The target is a YCII-related domain-containing protein: METLYVVQSFHEVDGAVLPEKPVLHGMEEFARQRGEQLATQCEGVLVYAQGADTDRGEYSDPVILAKYGRVPDLQQQSLCDCF

The starting binder is a nanobody, numbered sequentially along its chain: QVQLVESGGGLVQPGGSLRLSCAASGFGSLGKRVYSMGWFRQAPGQGLEAVAAILIAFGSTYYADSVKGRFTISRDNSKNTLYLQMNSLRAEDTAVYYCAAYAADLDGDLEPGDYWGQGTLVTVSS

Folding the sequences together gives this model.
């Protein structure tokens, strides 16, 4: 299993925030630096780590390393029905 | 070879529903990791518009405001198939709908590539 570090940027289109093509790194420090750089240029940035087994196409649970700006809720819970 | 194949388009009346499917093949067997998938559309004489997307790692979904509340993107991991449920269709939803994915080789170049289907036509007309 190999860990990759993903820098996922988001752009605004007509009021909606949509993901763009990600940037990938093999080292956490570079991904964090890239995320900080992109945070000044993009509507939102999500930096995360995830392990992948290239032989099996299997993925570990992702680990969020940083969020900048507008990153829509990744585990969106409907709040309206509980109240 | 990597393939994305759309289906489910057709002619439907305003207020009707359609479910689009996108069968993805070749990604896992060719060592490619898919980071996101989505639906785009292009109406006649118009530019390409992003409709909906899903981030694979988190399962989170994103929608253009023009379709929010009417369209639902989902993915069946066991069949490697992406869906777009389109309800309350309107004439302005008439377009060719494309399935797309961002993926990269895990044991090669880390640069993600864009992968696209050939499109499926949706016509909303009385």

All structures here are computed, and every effect on binding is judged from those models rather than measured.

## Mutant 1: Y35L

Tyr35, in the binder's CDR1, rests against target Val6, Pro22 and Leu24. The Y35L variant is predicted to bind the target better, and it becomes the baseline, the design against which the next mutant is judged.

Leu35 keeps target Pro22 and Leu24 but lets go of Val6. Elsewhere, binder Arg33 reaches target Leu4, and binder Glu111 forms a salt bridge with target Lys21. A smaller side chain that is still nonpolar may let the neighboring loops settle closer.

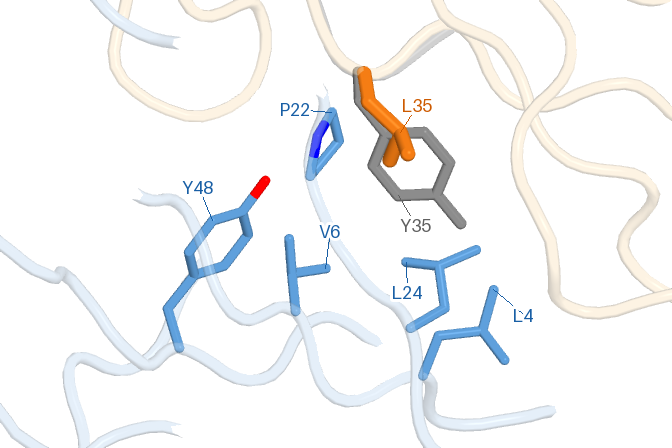
Y35L near target Val6, Pro22 and Leu24, with the old side chain in gray, the new one in orange and target residues in blue. Here and below, any dashes link polar atoms that lie close in one sampled model; the text counts only contacts that most of the models share.

## Mutant 2: S36Y

Ser36, next along CDR1, has no steady partner on the target. The model says S36Y leaves the interface about as strong as before, so the baseline stands.

Tyr36 reaches target Pro19, and binder Leu55 picks up target Phe10. Aromatic rings often pair well with proline, but these added contacts bring no evident benefit here.

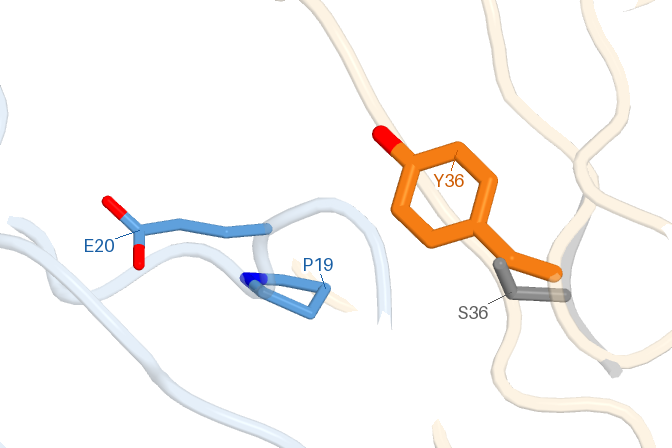
S36Y beside target Pro19 and Glu20.

## Mutant 3: R33G+I56A

Arg33 in CDR1 lies against target Leu4 and Tyr59 and hydrogen-bonds to the backbone of Gln50, while Ile56 in CDR2 touches target Cys82. Together, these swaps in the binder are predicted to weaken binding greatly, and both are dropped.

The mutant cannot be placed reliably on the target, so its contacts are unknown. Both swaps remove side-chain surface, and glycine may also loosen CDR1, but their effects cannot be separated.

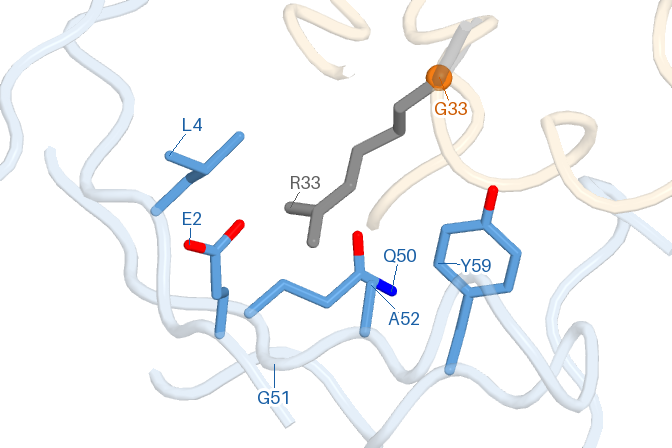
R33G, laid onto the earlier design's pose, near target Leu4, Gln50 and Tyr59.

## Mutant 4: K32I+R33I+L110W

Binder Lys32 makes no lasting contact, Arg33 meets target Leu4, Gln50 and Tyr59, and Leu110 in CDR3 touches target His25. The predicted consequence for complex formation is a gain, and all three swaps enter the baseline.

Ile32 only grazes target Tyr59. Ile33 gives up the hydrogen bond but keeps target Leu4 and Tyr59, and Trp110 spreads over target Leu4, Leu24 and His25. The salt bridge from binder Glu111 disappears, as does the packing of binder Pro112 against target Lys21 and Pro22. Added nonpolar coverage may outweigh these losses, though no single swap can take the credit.

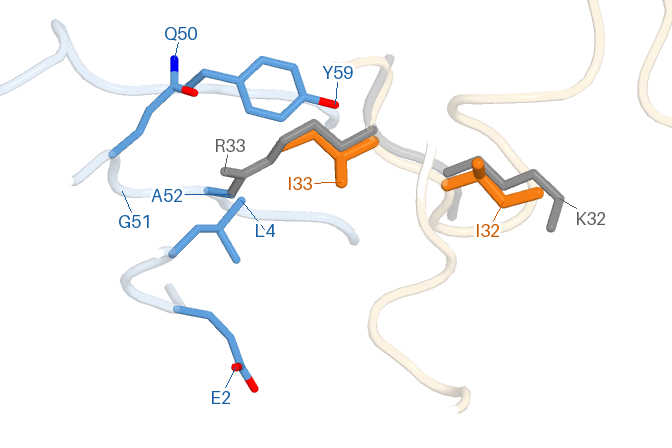
R33I and K32I with target Leu4, Gln50 and Tyr59.

## Mutant 5: I33N+F58L

Binder Ile33 sits against target Leu4 and Tyr59. Phe58 in CDR2 nestles among target Leu46, Tyr48, Pro62, Ile64 and Leu74, with its backbone hydrogen-bonded to Gln76. The I33N+F58L variant is expected to bind far worse and is set aside.

Asn33 hydrogen-bonds to target Tyr59 but loses Leu4, and Leu58 retains only target Tyr48 and Pro62. Binder Ala57 shifts from target Pro62 to Gln50. Leucine plausibly underfills the hydrophobic pocket that holds the phenyl ring, although the polar swap at 33 may share the blame.

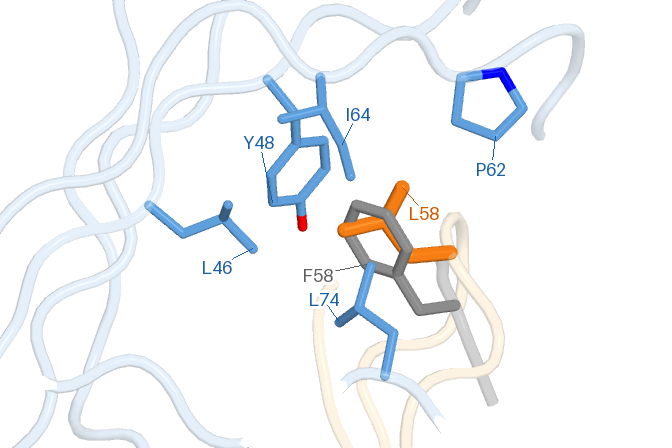
F58L among target Leu46, Tyr48, Pro62, Ile64 and Leu74.

## Mutant 6: G31Y+P112V

Gly31 in CDR1 just brushes target Thr54. Pro112 in CDR3 touches target Leu24 and makes a backbone hydrogen bond to Lys21. According to the model, G31Y+P112V strengthens the interface, and both swaps are carried forward.

Tyr31 leans on target Thr54. Val112 preserves the hydrogen bond and lies along target Lys21, Pro22 and Val23, although neither it nor binder Leu35 now touches target Leu24. Valine favors an extended backbone, which may help CDR3 follow this stretch of the target, but either swap could be contributing.

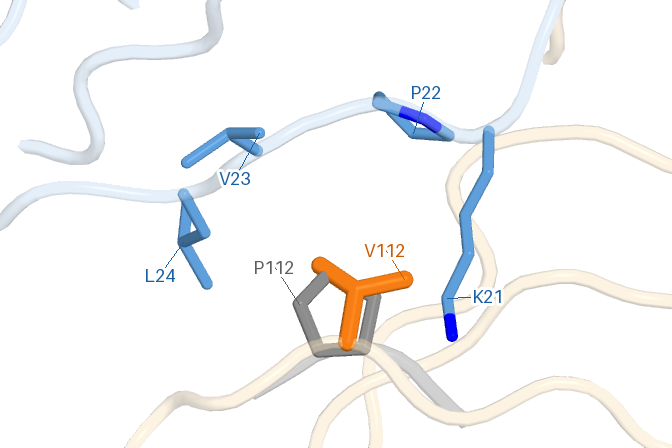
P112V alongside target Lys21, Pro22, Val23 and Leu24.

## Mutant 7: Y31K+L55I

Binder Tyr31 contacts target Thr54, and Leu55 in CDR2 contacts target Gln8 and Pro19. This pair of swaps is predicted to leave binding much as it is, and the baseline is unchanged.

Lys31 finds no stable partner, while Ile55 keeps target Gln8 and Pro19 and adds Phe10. Either both positions tolerate these swaps, or a small loss at one offsets a small gain at the other.

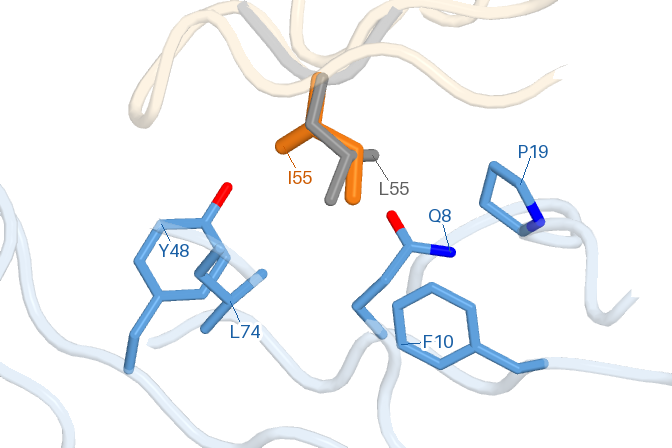
L55I near target Gln8, Phe10 and Pro19.

## Mutant 8: Y31G+W110L

Binder Tyr31 rests on target Thr54, and Trp110 covers target Leu4, Leu24, His25 and Gly26. Returning both to their starting residues makes no clear difference to computed complex formation, so the baseline keeps Tyr31 and Trp110.

Gly31 scarcely reaches target Thr54, and Leu110 holds target Leu4 and Leu24. Neither large ring seems essential. This hints that Val112 matters more than Tyr31 in mutant 6, and that covering the target's leucines may be enough at position 110.

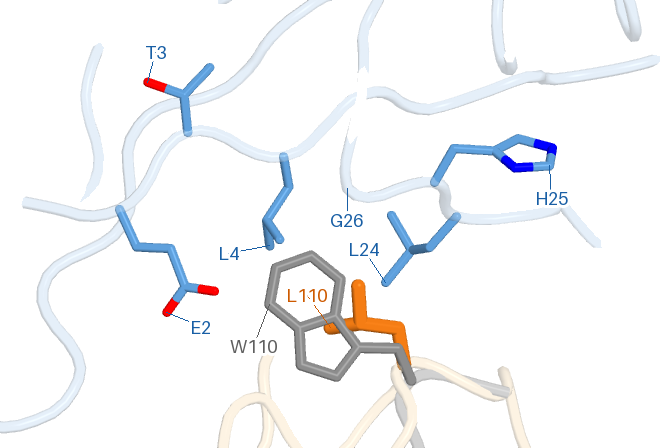
W110L with target Leu4, Leu24, His25 and Gly26.

## Mutant 9: A57W+F58Y+W110I

Binder Ala57 lies against target Tyr48 and Pro62, Phe58 fills the adjoining pocket, and Trp110 spans target Leu4 and Leu24 through Gly26. The A57W+F58Y+W110I variant is predicted to bind much more weakly and is discarded.

Trp57 extends over target Tyr48, Gln50 and Tyr59, while Tyr58 loses target Tyr48. Ile110 keeps only target Leu24 and His25. Binder Ile33 and Ser60 also part from target Leu4 and Leu74, respectively. A bulky indole beside the pocket may displace CDR2, and burying the tyrosine hydroxyl could add to the cost.

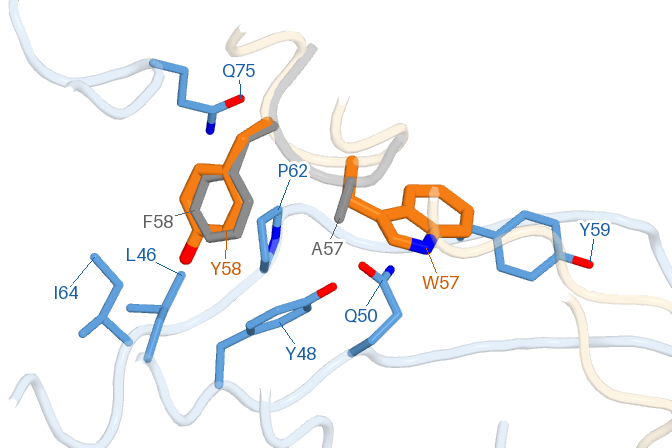
F58Y and A57W with target Leu46, Tyr48, Gln50, Tyr59, Pro62 and Ile64.

## Mutant 10: L30P+A57G+Y102F

Leu30 in CDR1 touches target Thr54, Ala57 touches target Tyr48 and Pro62, and Tyr102 in CDR3 runs along target Glu20, Lys21 and Pro22. The model says these swaps weaken the interface, and none is kept.

Pro30 still meets target Thr54, but Gly57 only skims target Gln50 and Pro62, and Phe102 loses target Glu20. Thinner packing is a plausible cause. Proline and glycine may also change the shapes their loops prefer.

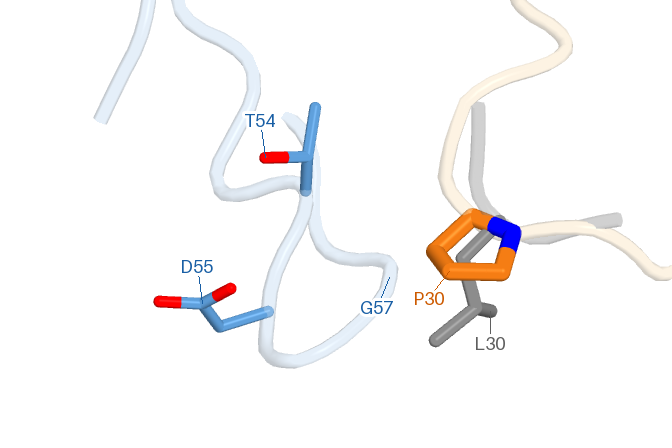
L30P near target Thr54, Asp55 and Gly57.

## Mutant 11: I32N+I33L

Binder Ile32 makes glancing contact with target Tyr59, while Ile33 bridges target Leu4 and Tyr59. I32N+I33L in the binder is expected to weaken binding, so the baseline holds.

Asn32 remains at the margin, Leu33 loses target Leu4, and binder Val112 loses target Val23. Leucine and isoleucine are equal in size but branch differently, so shape may matter at 33. An effect of the polar swap at 32 cannot be excluded.

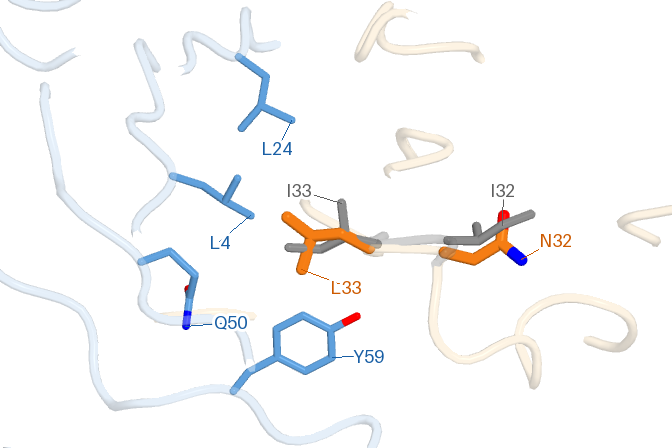
I33L and I32N with target Leu4, Leu24, Gln50 and Tyr59.

## Mutant 12: G59I+L106I

Gly59 in CDR2 lightly touches target Gln75, and Leu106 in CDR3 sits on target Leu4. The modelled consequence for complex formation is a large loss, and neither swap is retained.

Ile59 still only grazes target Gln75, and Ile106 keeps target Leu4 while adding Thr54. Binder Leu35 and Val112 gain target Leu24, with Val112 giving up target Val23. These contacts do not explain the loss. One possibility is that CDR2 needs a backbone conformation at 59 that glycine adopts easily and isoleucine does not.

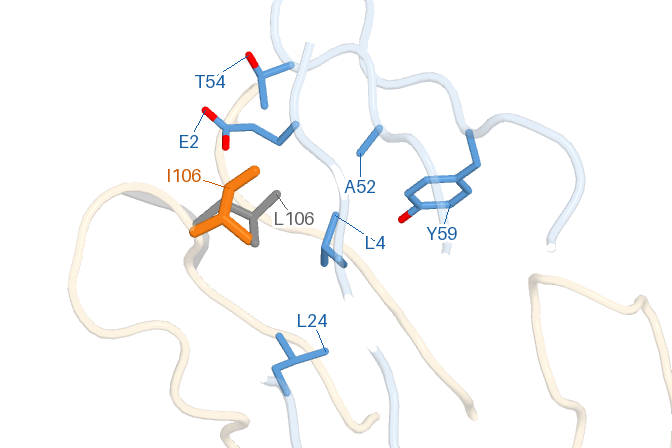
L106I near target Leu4, Ala52 and Thr54.

## Mutant 13: L55F+D114K

Binder Leu55 contacts target Gln8 and Pro19, and Asp114 in CDR3 forms a salt bridge with target Lys21. The L55F+D114K variant is predicted to bind far worse and goes no further.

Lys114 has no steady contact. Phe55 leaves target Pro19 and reaches Phe10, Leu46, Tyr48 and Leu74, while binder Tyr62 loses target Phe10 and binder Ile33 loses target Leu4. The charge reversal removes an attraction, and the new ring may crowd the pocket used by binder Phe58. Either could account for the result.

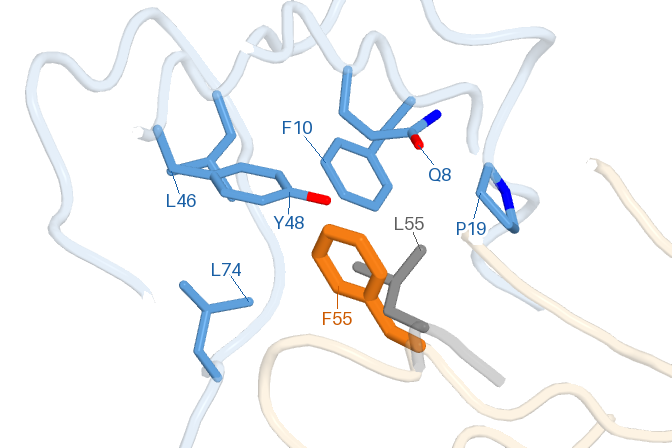
L55F among target Gln8, Phe10, Pro19, Leu46, Tyr48 and Leu74.

## Mutant 14: L35S

In the current baseline, binder Leu35 rests on target Pro22. The model says L35S sharply weakens the interface, so leucine stays.

Ser35 still touches target Pro22 and hydrogen-bonds to Gln8, and binder Tyr102 gains a hydrogen bond to the backbone of target Lys21. However, binder Tyr31 loses target Thr54, and binder Ile33 loses target Leu4 and Tyr59, the latter passing to binder Ile32. The new hydrogen bonds apparently cannot make up for the disturbed CDR1 packing. Since leucine also outranks tyrosine, this site seems to suit a medium-sized nonpolar side chain.

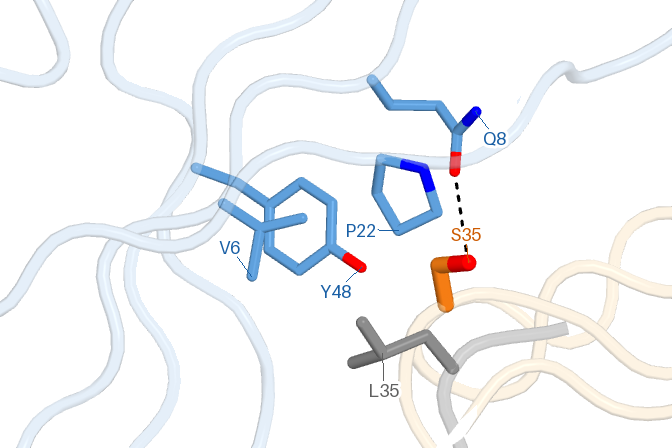
L35S with target Val6, Gln8, Pro22 and Tyr48.

## Mutant 15: I33R+S36Y

Binder Ile33 contacts target Leu4 and Tyr59, and Ser36 hardly reaches target Pro22. These swaps in the binder are predicted to strengthen binding, and both join the baseline.

Arg33, the starting residue, gives up target Leu4 but keeps Tyr59 and hydrogen-bonds to Gln50. Tyr36 covers target Pro19, and binder Asp114 now packs against its salt-bridge partner, target Lys21. Arginine offers both a long chain for packing and a polar tip. Yet S36Y alone is neutral in mutant 2, and mutant 4 improves while losing Arg33, so the benefit probably depends on the surrounding swaps.

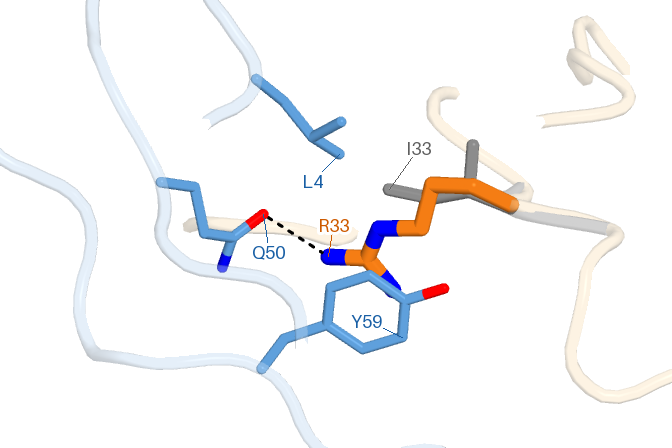
I33R with target Leu4, Gln50 and Tyr59.

## Mutant 16: R33L+F58M+V112W

Binder Arg33 engages target Gln50 and Tyr59, Phe58 occupies its hydrophobic pocket, and Val112 follows target Lys21 through Val23. The predicted effect on complex formation is a large loss, and the baseline stays.

No trustworthy arrangement of the complex emerges, so any explanation rests on chemistry alone. Leucine cannot make arginine's side-chain hydrogen bond, methionine lacks a rigid ring, and tryptophan may be too large for valine's place.

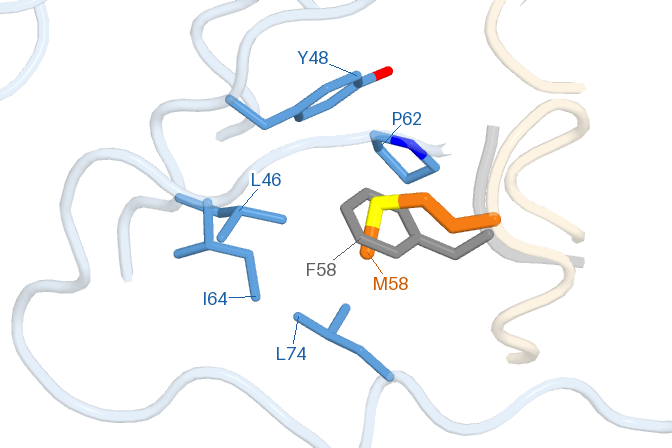
F58M, laid onto the earlier design's pose, among target Leu46, Tyr48, Pro62, Ile64 and Leu74.

## What the predictions favor

The best design overall is mutant 15, which differs from the start by G31Y+K32I+Y35L+S36Y+L110W+P112V. It is predicted to bind far better than the start, with a confidently modelled interface.

Its sequence is: QVQLVESGGGLVQPGGSLRLSCAASGFGSLYIRVLYMGWFRQAPGQGLEAVAAILIAFGSTYYADSVKGRFTISRDNSKNTLYLQMNSLRAEDTAVYYCAAYAADLDGDWEVGDYWGQGTLVTVSS

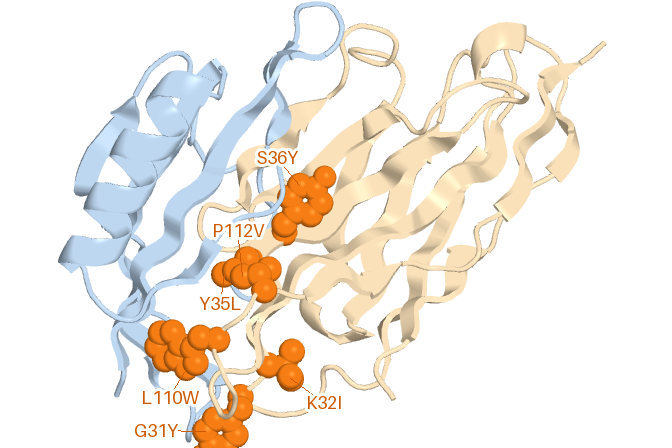
The whole final complex, with the target in pale blue, the binder in pale orange and the side chains that differ from the start as orange spheres.

The predictions favor well-fitted nonpolar side chains supported by a few polar links. The clearest case is binder position 35, over target Pro22, where single swaps put leucine above both tyrosine and serine. Most other preferences are inferred from combined swaps and are less certain. At binder position 33, against target Tyr59, either arginine or isoleucine serves, depending on context, while position 31 appears tolerant.

In CDR2, the models favor Phe58 in the pocket formed by target Leu46, Tyr48, Pro62, Ile64 and Leu74, flanked on the binder by the small Ala57 and Gly59. Leucine or isoleucine at 55 covers target Phe10 and Pro19 together with binder Tyr62. In CDR3, they favor Tyr102 and Val112 along target Lys21 and Pro22, Asp114 opposite that lysine, and tryptophan or leucine at 110 over target Leu4 and Leu24.

The changes to avoid are those that accompany predicted losses: replacing Phe58, adding bulk beside it, reversing the charge at 114, placing tryptophan at 112, stripping positions 33 or 57 down to glycine, putting leucine at 33, and trading CDR1 packing for a short polar side chain, even one that gains a hydrogen bond.